# Nanobody replacements at a helical patch of a DUF3387 protein

The surface this nanobody covers, on a bacterial DUF3387 domain-containing protein, is made of two helical stretches and their neighbouring loops. It mixes hydrophobic side chains with lysines and arginines. Every structure and outcome here is predicted, with no binding measurements involved.

Target: MARDIRESHRRGEEEGLSQEEIAFYDALAENESAVEIMRDESLRVIAHELLNSLKKNVTVDWSKRESARARMRVLVKKILRKYGYPPDMQDAAVQAVLRQAEELSAQWAS

Starting nanobody: EVQLVESGGGVVQPGGSLRLSCAASGFAISIHVMYWYRQAAGIERELIARIFHDGLPHYVDSVKGRFTISRDNSENTMYLQMNSLRAEDTGLYYCAKPDDDEDSDEPALIWGQGTLVTVSS

Computed backbone of the complex, before any changes:
């Protein structure tokens, strides 16, 4: 059951998301309970908005400065809450998203 | 100012129906998820239904098939159609939205005042 839902979500990724958006989508989908509640389209919208918001707001070495990291955490939480990502899963999702943002943002800051 | 005002509660017999309304002001209801919660006496508020930004609903198991959430974006109003009401549906019904102007790490919702639903014989 959960596997079939994840396979449907992966198929949507192949048709509509950039590699960077896929990275955020995968972070959001790490939690099986969230995948059962959230529709594929909702996760795609969250991933898209995460990419755009984080790209707009990151600075060099943001992940090593507490104030910048806290700001990114707030931005991510706001997006998750806006689209109804399950509240009991939000803290884990924020950490997963910030890990992806750290890896991806090295490419953005050049 | 953001406000949520519920209405449509009342007294109804088991098996009956009610339609609740949540009139919103200060924001457009279509920009994010909206929620219905209920609270029986002495119990914490429980989520019963949500409507995602794209208009599609999600329900908890206890109300699925009996309740229908909907909205009218032109009137900025969300609805809860409650059918086949049971005694355990008695309680205060609240609509809620995410509060997205906080800088804290704590999640928060903005709530209405609630509308009372009583299911009694």

The target's I37, M38, V45 and Y83 offer nonpolar surface to the binder's CDR2 loop, with R39 alongside. CDR1 meets the target's K82, Y83 and G84, while the acidic CDR3 faces its positively charged K77, K78 and R81.

Each variant makes two replacements in the parent, the best design so far, so its outcome belongs to the pair. Replaced residues are always the binder's.

## H53→M and A108→N

Predicted binding strength for the H53→M, A108→N variant is far lower than for the parent. H53 rests against the target's V45 and Y83, and the backbone of A108 hydrogen-bonds to target R81. Flexible methionine may fit less well than a ring, but the variant has no reliable pose from which to read new contacts.

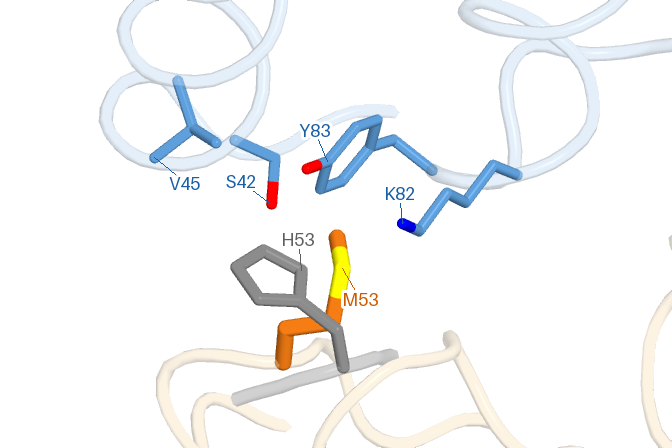
H53→M, with the old side chain gray, the new one orange, and target S42, V45, K82 and Y83 blue. These views use one predicted model apiece and draw its polar contacts as dashes; the text follows the consensus of the predictions, so the two can differ.

## H53→F and H58→I

H53→F with H58→I seems to hurt modelled binding badly. Both histidines lie on nonpolar target residues, H53 on V45 and Y83, and H58 on I37. Greasier replacements look like a chemical match, yet no convincing complex forms in the model, suggesting that hydrophobicity alone is not enough.

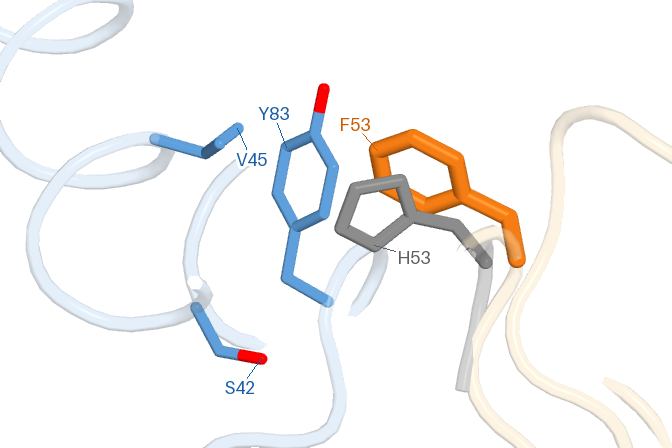
H53→F, laid onto the parent's pose, with target S42, V45 and Y83.

## D103→V and D105→Y

With D103→V and D105→Y, computed binding worsens sharply. D103 only grazes target V74, but D105 holds target K77 through a salt bridge and a backbone hydrogen bond. The new contacts are uncertain, though removing two negative charges beside a basic helix plausibly costs attraction.

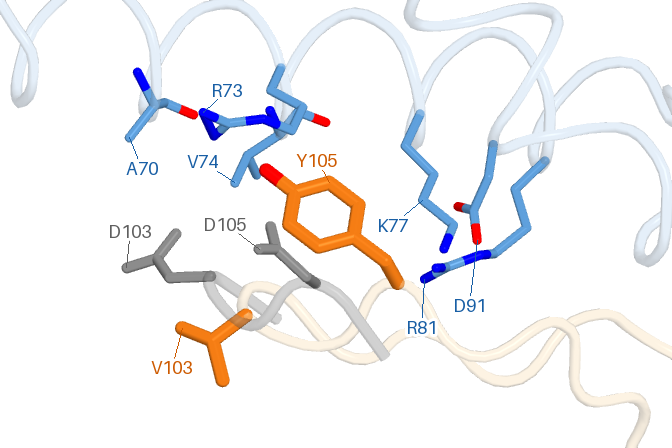
D103→V and D105→Y with target R73, V74, K77 and R81.

## Y35→Q and A108→Q

The model suggests that Y35→Q with A108→Q leaves affinity far lower than before. Y35 just brushes target G84, and A108 reaches target R81 through its backbone, a bond that needs no longer side chain. Neither glutamine can be placed with confidence, so the contacts leave the loss unexplained.

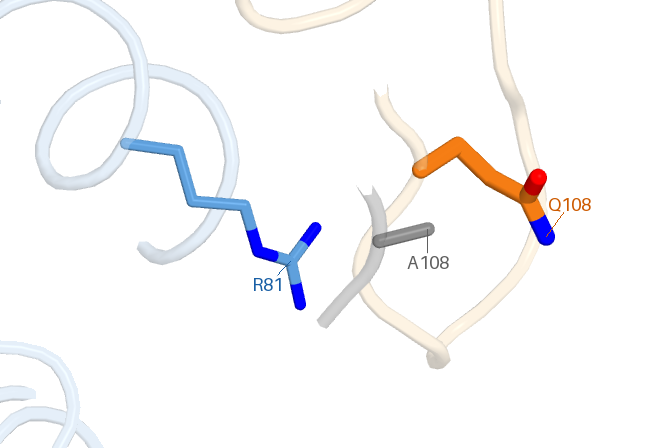
A108→Q with target R81.

## H32→Y and H53→W

Binding for the H32→Y, H53→W variant is predicted to be much weaker than the parent's. H32 leans on target K82, and H53 on target V45 and Y83. Both rings grow and the pose becomes unreliable, perhaps because these sites have little spare room.

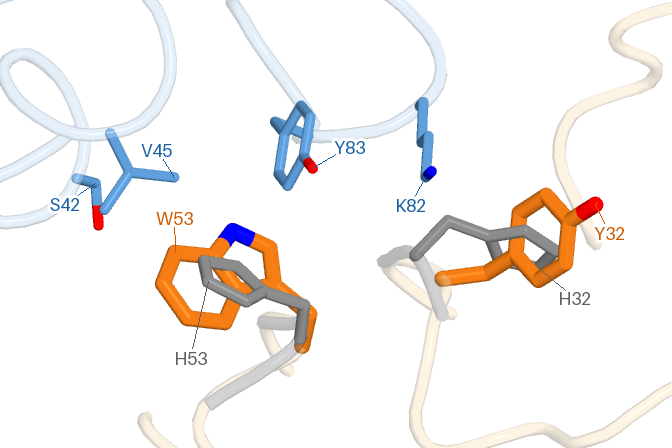
H32→Y and H53→W with target S42, V45, K82 and Y83.

## D99→W and D105→E

D99→W plus D105→E looks very damaging to predicted binding. D99 has only slight contact with target R81, while D105 pairs with target K77. Glutamate keeps the charge but extends it by one carbon, and tryptophan trades charge for bulk. Either could disturb CDR3, and no dependable structure emerges to say which.

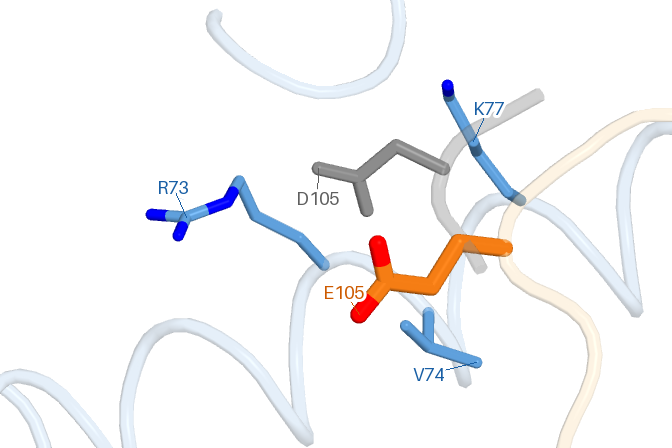
D105→E with target R73, V74 and K77.

## P98→W and A108→Y

After P98→W and A108→Y, modelled binding falls steeply. Both original residues meet target R81, proline by packing and alanine through its backbone. Aromatic rings can stack on arginine, but there is no trustworthy pose to show that here. Losing proline may also loosen the loop.

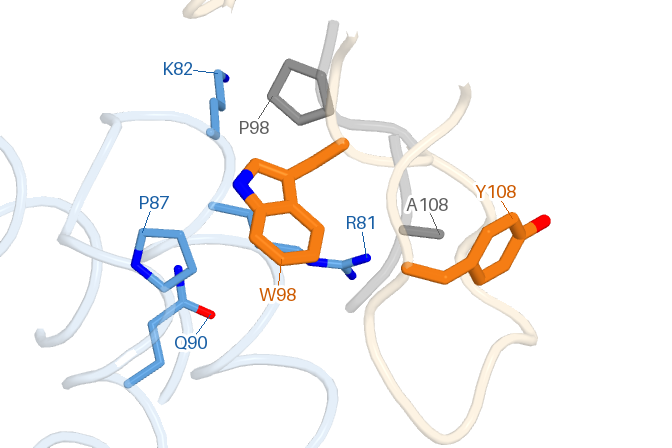
P98→W and A108→Y with target R81, K82, P87 and Q90.

## P98→Q and D101→N

The model puts affinity with P98→Q and D101→N far below the parent's. P98 sits against target R81, and D101 skims target K78. Where the new amides would settle is unclear, but the pair gives up both a backbone constraint and a negative charge, either of which might matter.

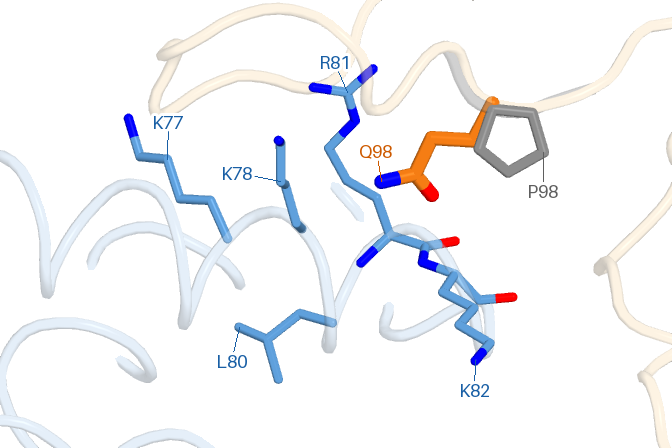
P98→Q, overlaid on the parent's pose, with target K77, K78, R81 and K82.

## Y35→R and F52→M

Expected binding strength for the Y35→R, F52→M variant is much lower than for the parent. F52 presses against target M38, while Y35 hardly reaches target G84. The variant finds no clear binding position. Methionine lacks the flat packing face, and arginine may be unwelcome near such a basic surface.

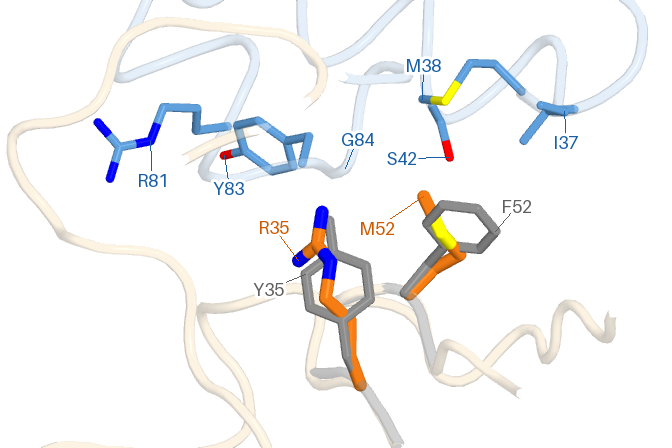
Y35→R and F52→M, laid onto the parent's pose, with target I37, M38, R81 and G84.

## V33→Y and R50→W

V33→Y with R50→W appears to cost a great deal of computed binding. V33 tucks against target Y83 and G84 and shares a backbone-to-backbone hydrogen bond with target K82. R50 lightly touches target I37 and G84. Large rings could force the backbones apart, though the variant's pose is too doubtful to confirm it.

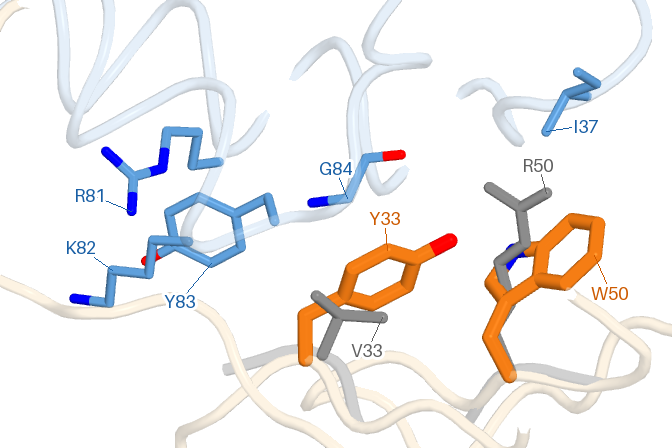
V33→Y and R50→W, overlaid on the parent's pose, with target I37, K82, Y83 and G84.

## I31→E and P98→Y

With I31→E and P98→Y, predicted binding worsens greatly. I31 makes glancing contact with target K82, and P98 lies against target R81. Glutamate could in principle attract the lysine, but no credible complex results. Any such benefit may be outweighed by losing proline.

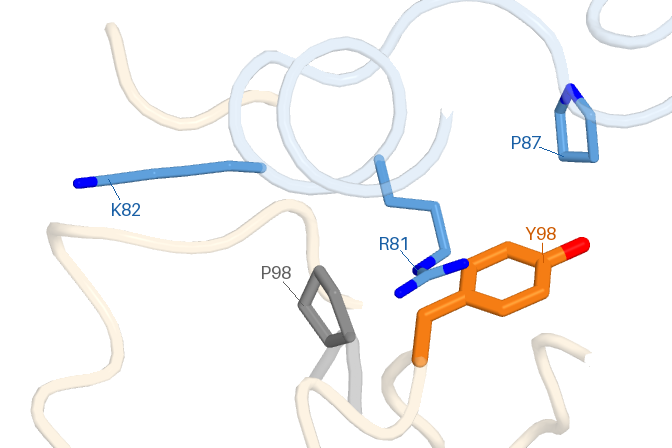
P98→Y with target R81, K82 and P87.

## L56→M and E102→D

The model suggests that L56→M with E102→D leaves affinity higher than before. Methionine lies against target R39, as leucine does. Where E102 only grazes target K78, the backbone of D102 hydrogen-bonds to target R81.

Other binder residues gain contacts too: F52 reaches target R39, and D103 packs against target V74 and forms a salt bridge with K78. The shorter acid may let CDR3 settle closer while keeping its charge. This variant becomes the parent.

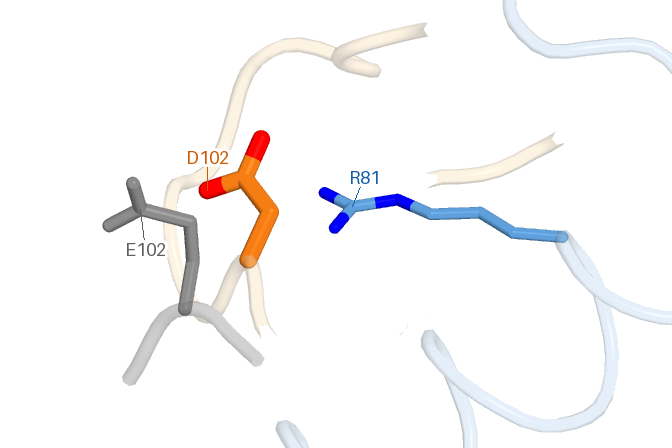
E102→D with target R81.

## F52→Q and D102→Y

Computed binding strength for the F52→Q, D102→Y variant is far below the new parent's. F52 covers target M38 and R39, and D102 makes the backbone bond to target R81. New contacts cannot be assigned reliably, but polar glutamine is probably a poor partner for methionine, and tyrosine may crowd the loop.

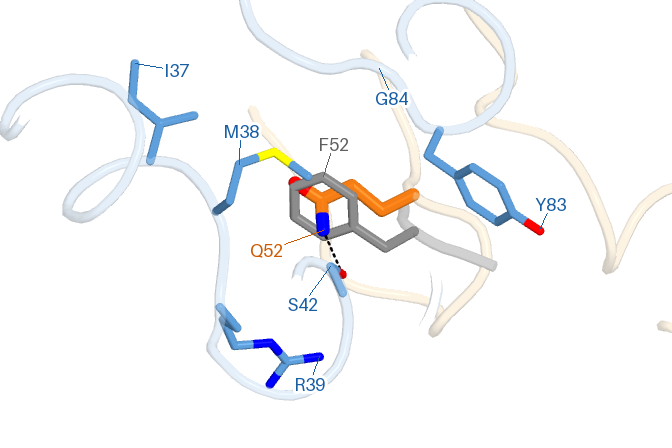
F52→Q with target I37, M38, R39 and G84.

## P98→W and E106→A

P98→W with E106→A seems to hurt predicted binding severely. P98 rests on target R81, which E106 only brushes, and the variant has no well-defined pose. Proline has now been replaced alongside four different partners with the same result, which points to its importance without isolating it.

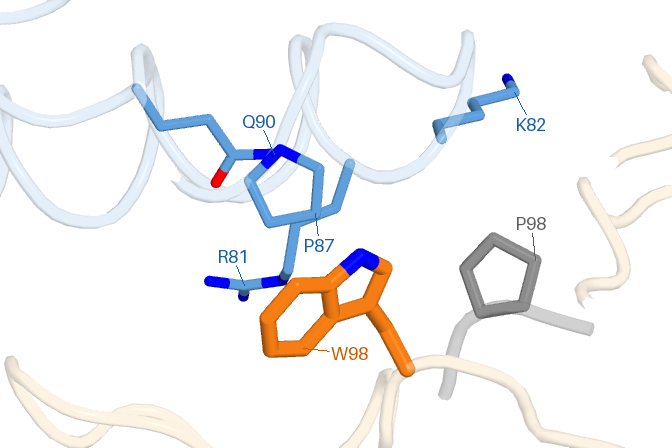
P98→W with target R81, K82, P87 and Q90.

## M56→W and D102→S

With M56→W and D102→S, modelled binding improves. Tryptophan keeps the contact with target R39, and its broad ring may suit arginine's flat, charged end. Serine keeps the backbone hydrogen bond to target R81, which needs no acidic side chain.

Elsewhere, binder F52 trades target R39 for G84, binder P98 gains target K82, and binder P107 loses target P87. Binder D54 also ends up near target E41, a potentially repulsive pairing. Both replacements carry forward into the parent.

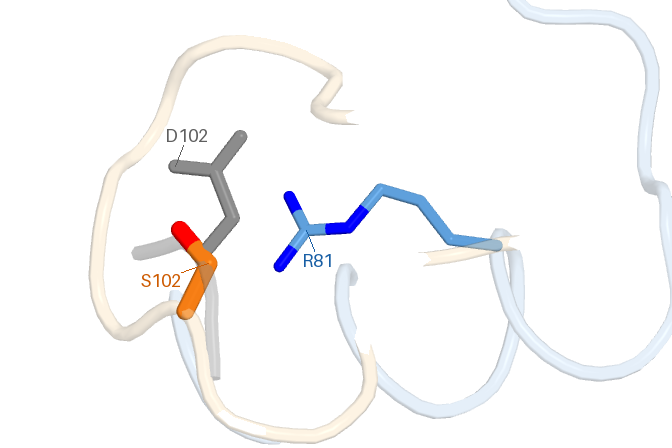
D102→S with target R81.

## H53→I and D100→E

The model places affinity with H53→I and D100→E above the parent's. In this parent H53 touches target S42, V45 and Y83. Isoleucine keeps the latter two, which suit a compact hydrophobic side chain. D100 by now only skims target K78, and E100 lightly touches both K78 and K82.

Binder D54 gains a hydrogen bond to target S42, and W56 gains one to the backbone of target I37, so CDR2 may be better seated. Isoleucine's shape could set it apart from methionine, phenylalanine and tryptophan, but those variants have other partners and another parent. Both replacements are kept.

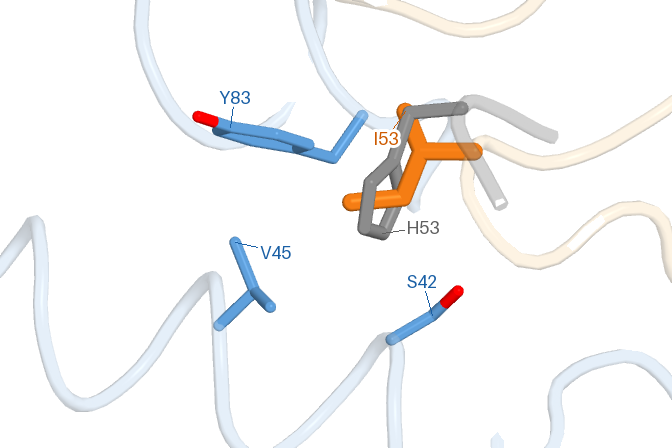
H53→I with target S42, V45 and Y83.

## V33→Y and D105→Y

Predicted binding strength for the V33→Y, D105→Y variant is far lower than for the parent. V33 still bonds to the backbone of target K82 and nestles against Y83 and G84. D105 forms a salt bridge with target K77 and a backbone hydrogen bond to R81. No secure pose emerges, possibly through crowding at one site and lost charge at the other.

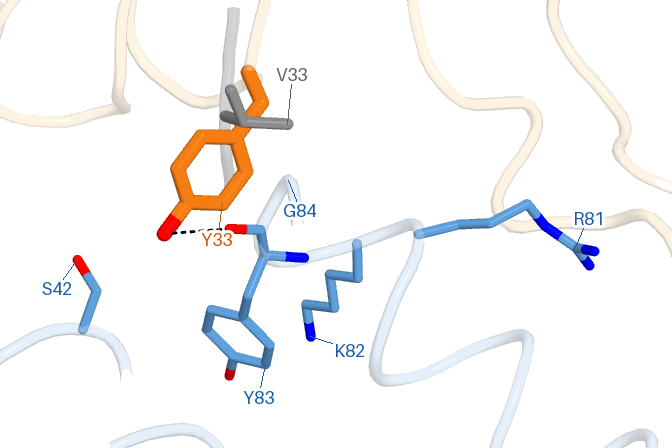
V33→Y with target R81, K82, Y83 and G84.

## H53→I, L56→W, D100→E and E102→S together

The best design overall carries these four replacements. It is predicted to bind far better than the start, with moderate confidence in the modelled interface.

Final nanobody: EVQLVESGGGVVQPGGSLRLSCAASGFAISIHVMYWYRQAAGIERELIARIFIDGWPHYVDSVKGRFTISRDNSENTMYLQMNSLRAEDTGLYYCAKPDEDSDSDEPALIWGQGTLVTVSS

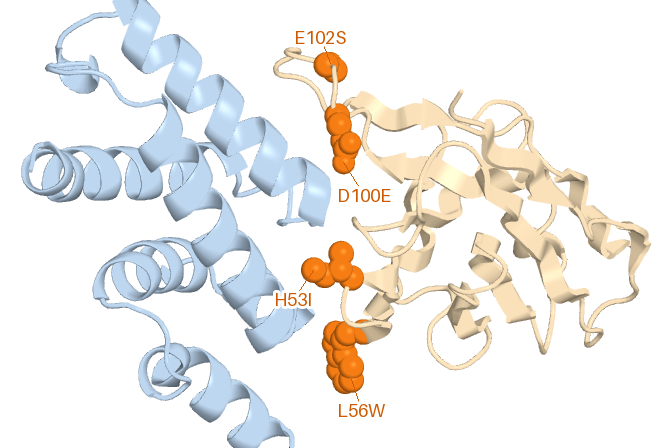
The whole final complex, with the target pale blue, the binder pale orange, and side chains that differ from the start as orange spheres.

## What this target wants from a binder

On the target's nonpolar patch, the predictions favor closely fitted CDR2 side chains: aromatic F52 on target I37, M38 and G84, compact I53 on V45 and Y83, and H58 on I37. Target R39 takes a broad ring at binder position 56 and an acid at 54.

Along the basic helix, they favor binder H32 and a small V33 at target K82, and proline at 98 against target R81 and K82. Binder aspartates at 103 and 105 pair with target K78 and K77, while the CDR3 backbone from 104 to 106 hydrogen-bonds to target R81.

Although every comparison involves paired replacements, the predictions argue against a bulky ring at binder position 33, phenylalanine or tryptophan at 53, and larger residues at 108. They also favor leaving Y35, F52, P98 and D105 as they are.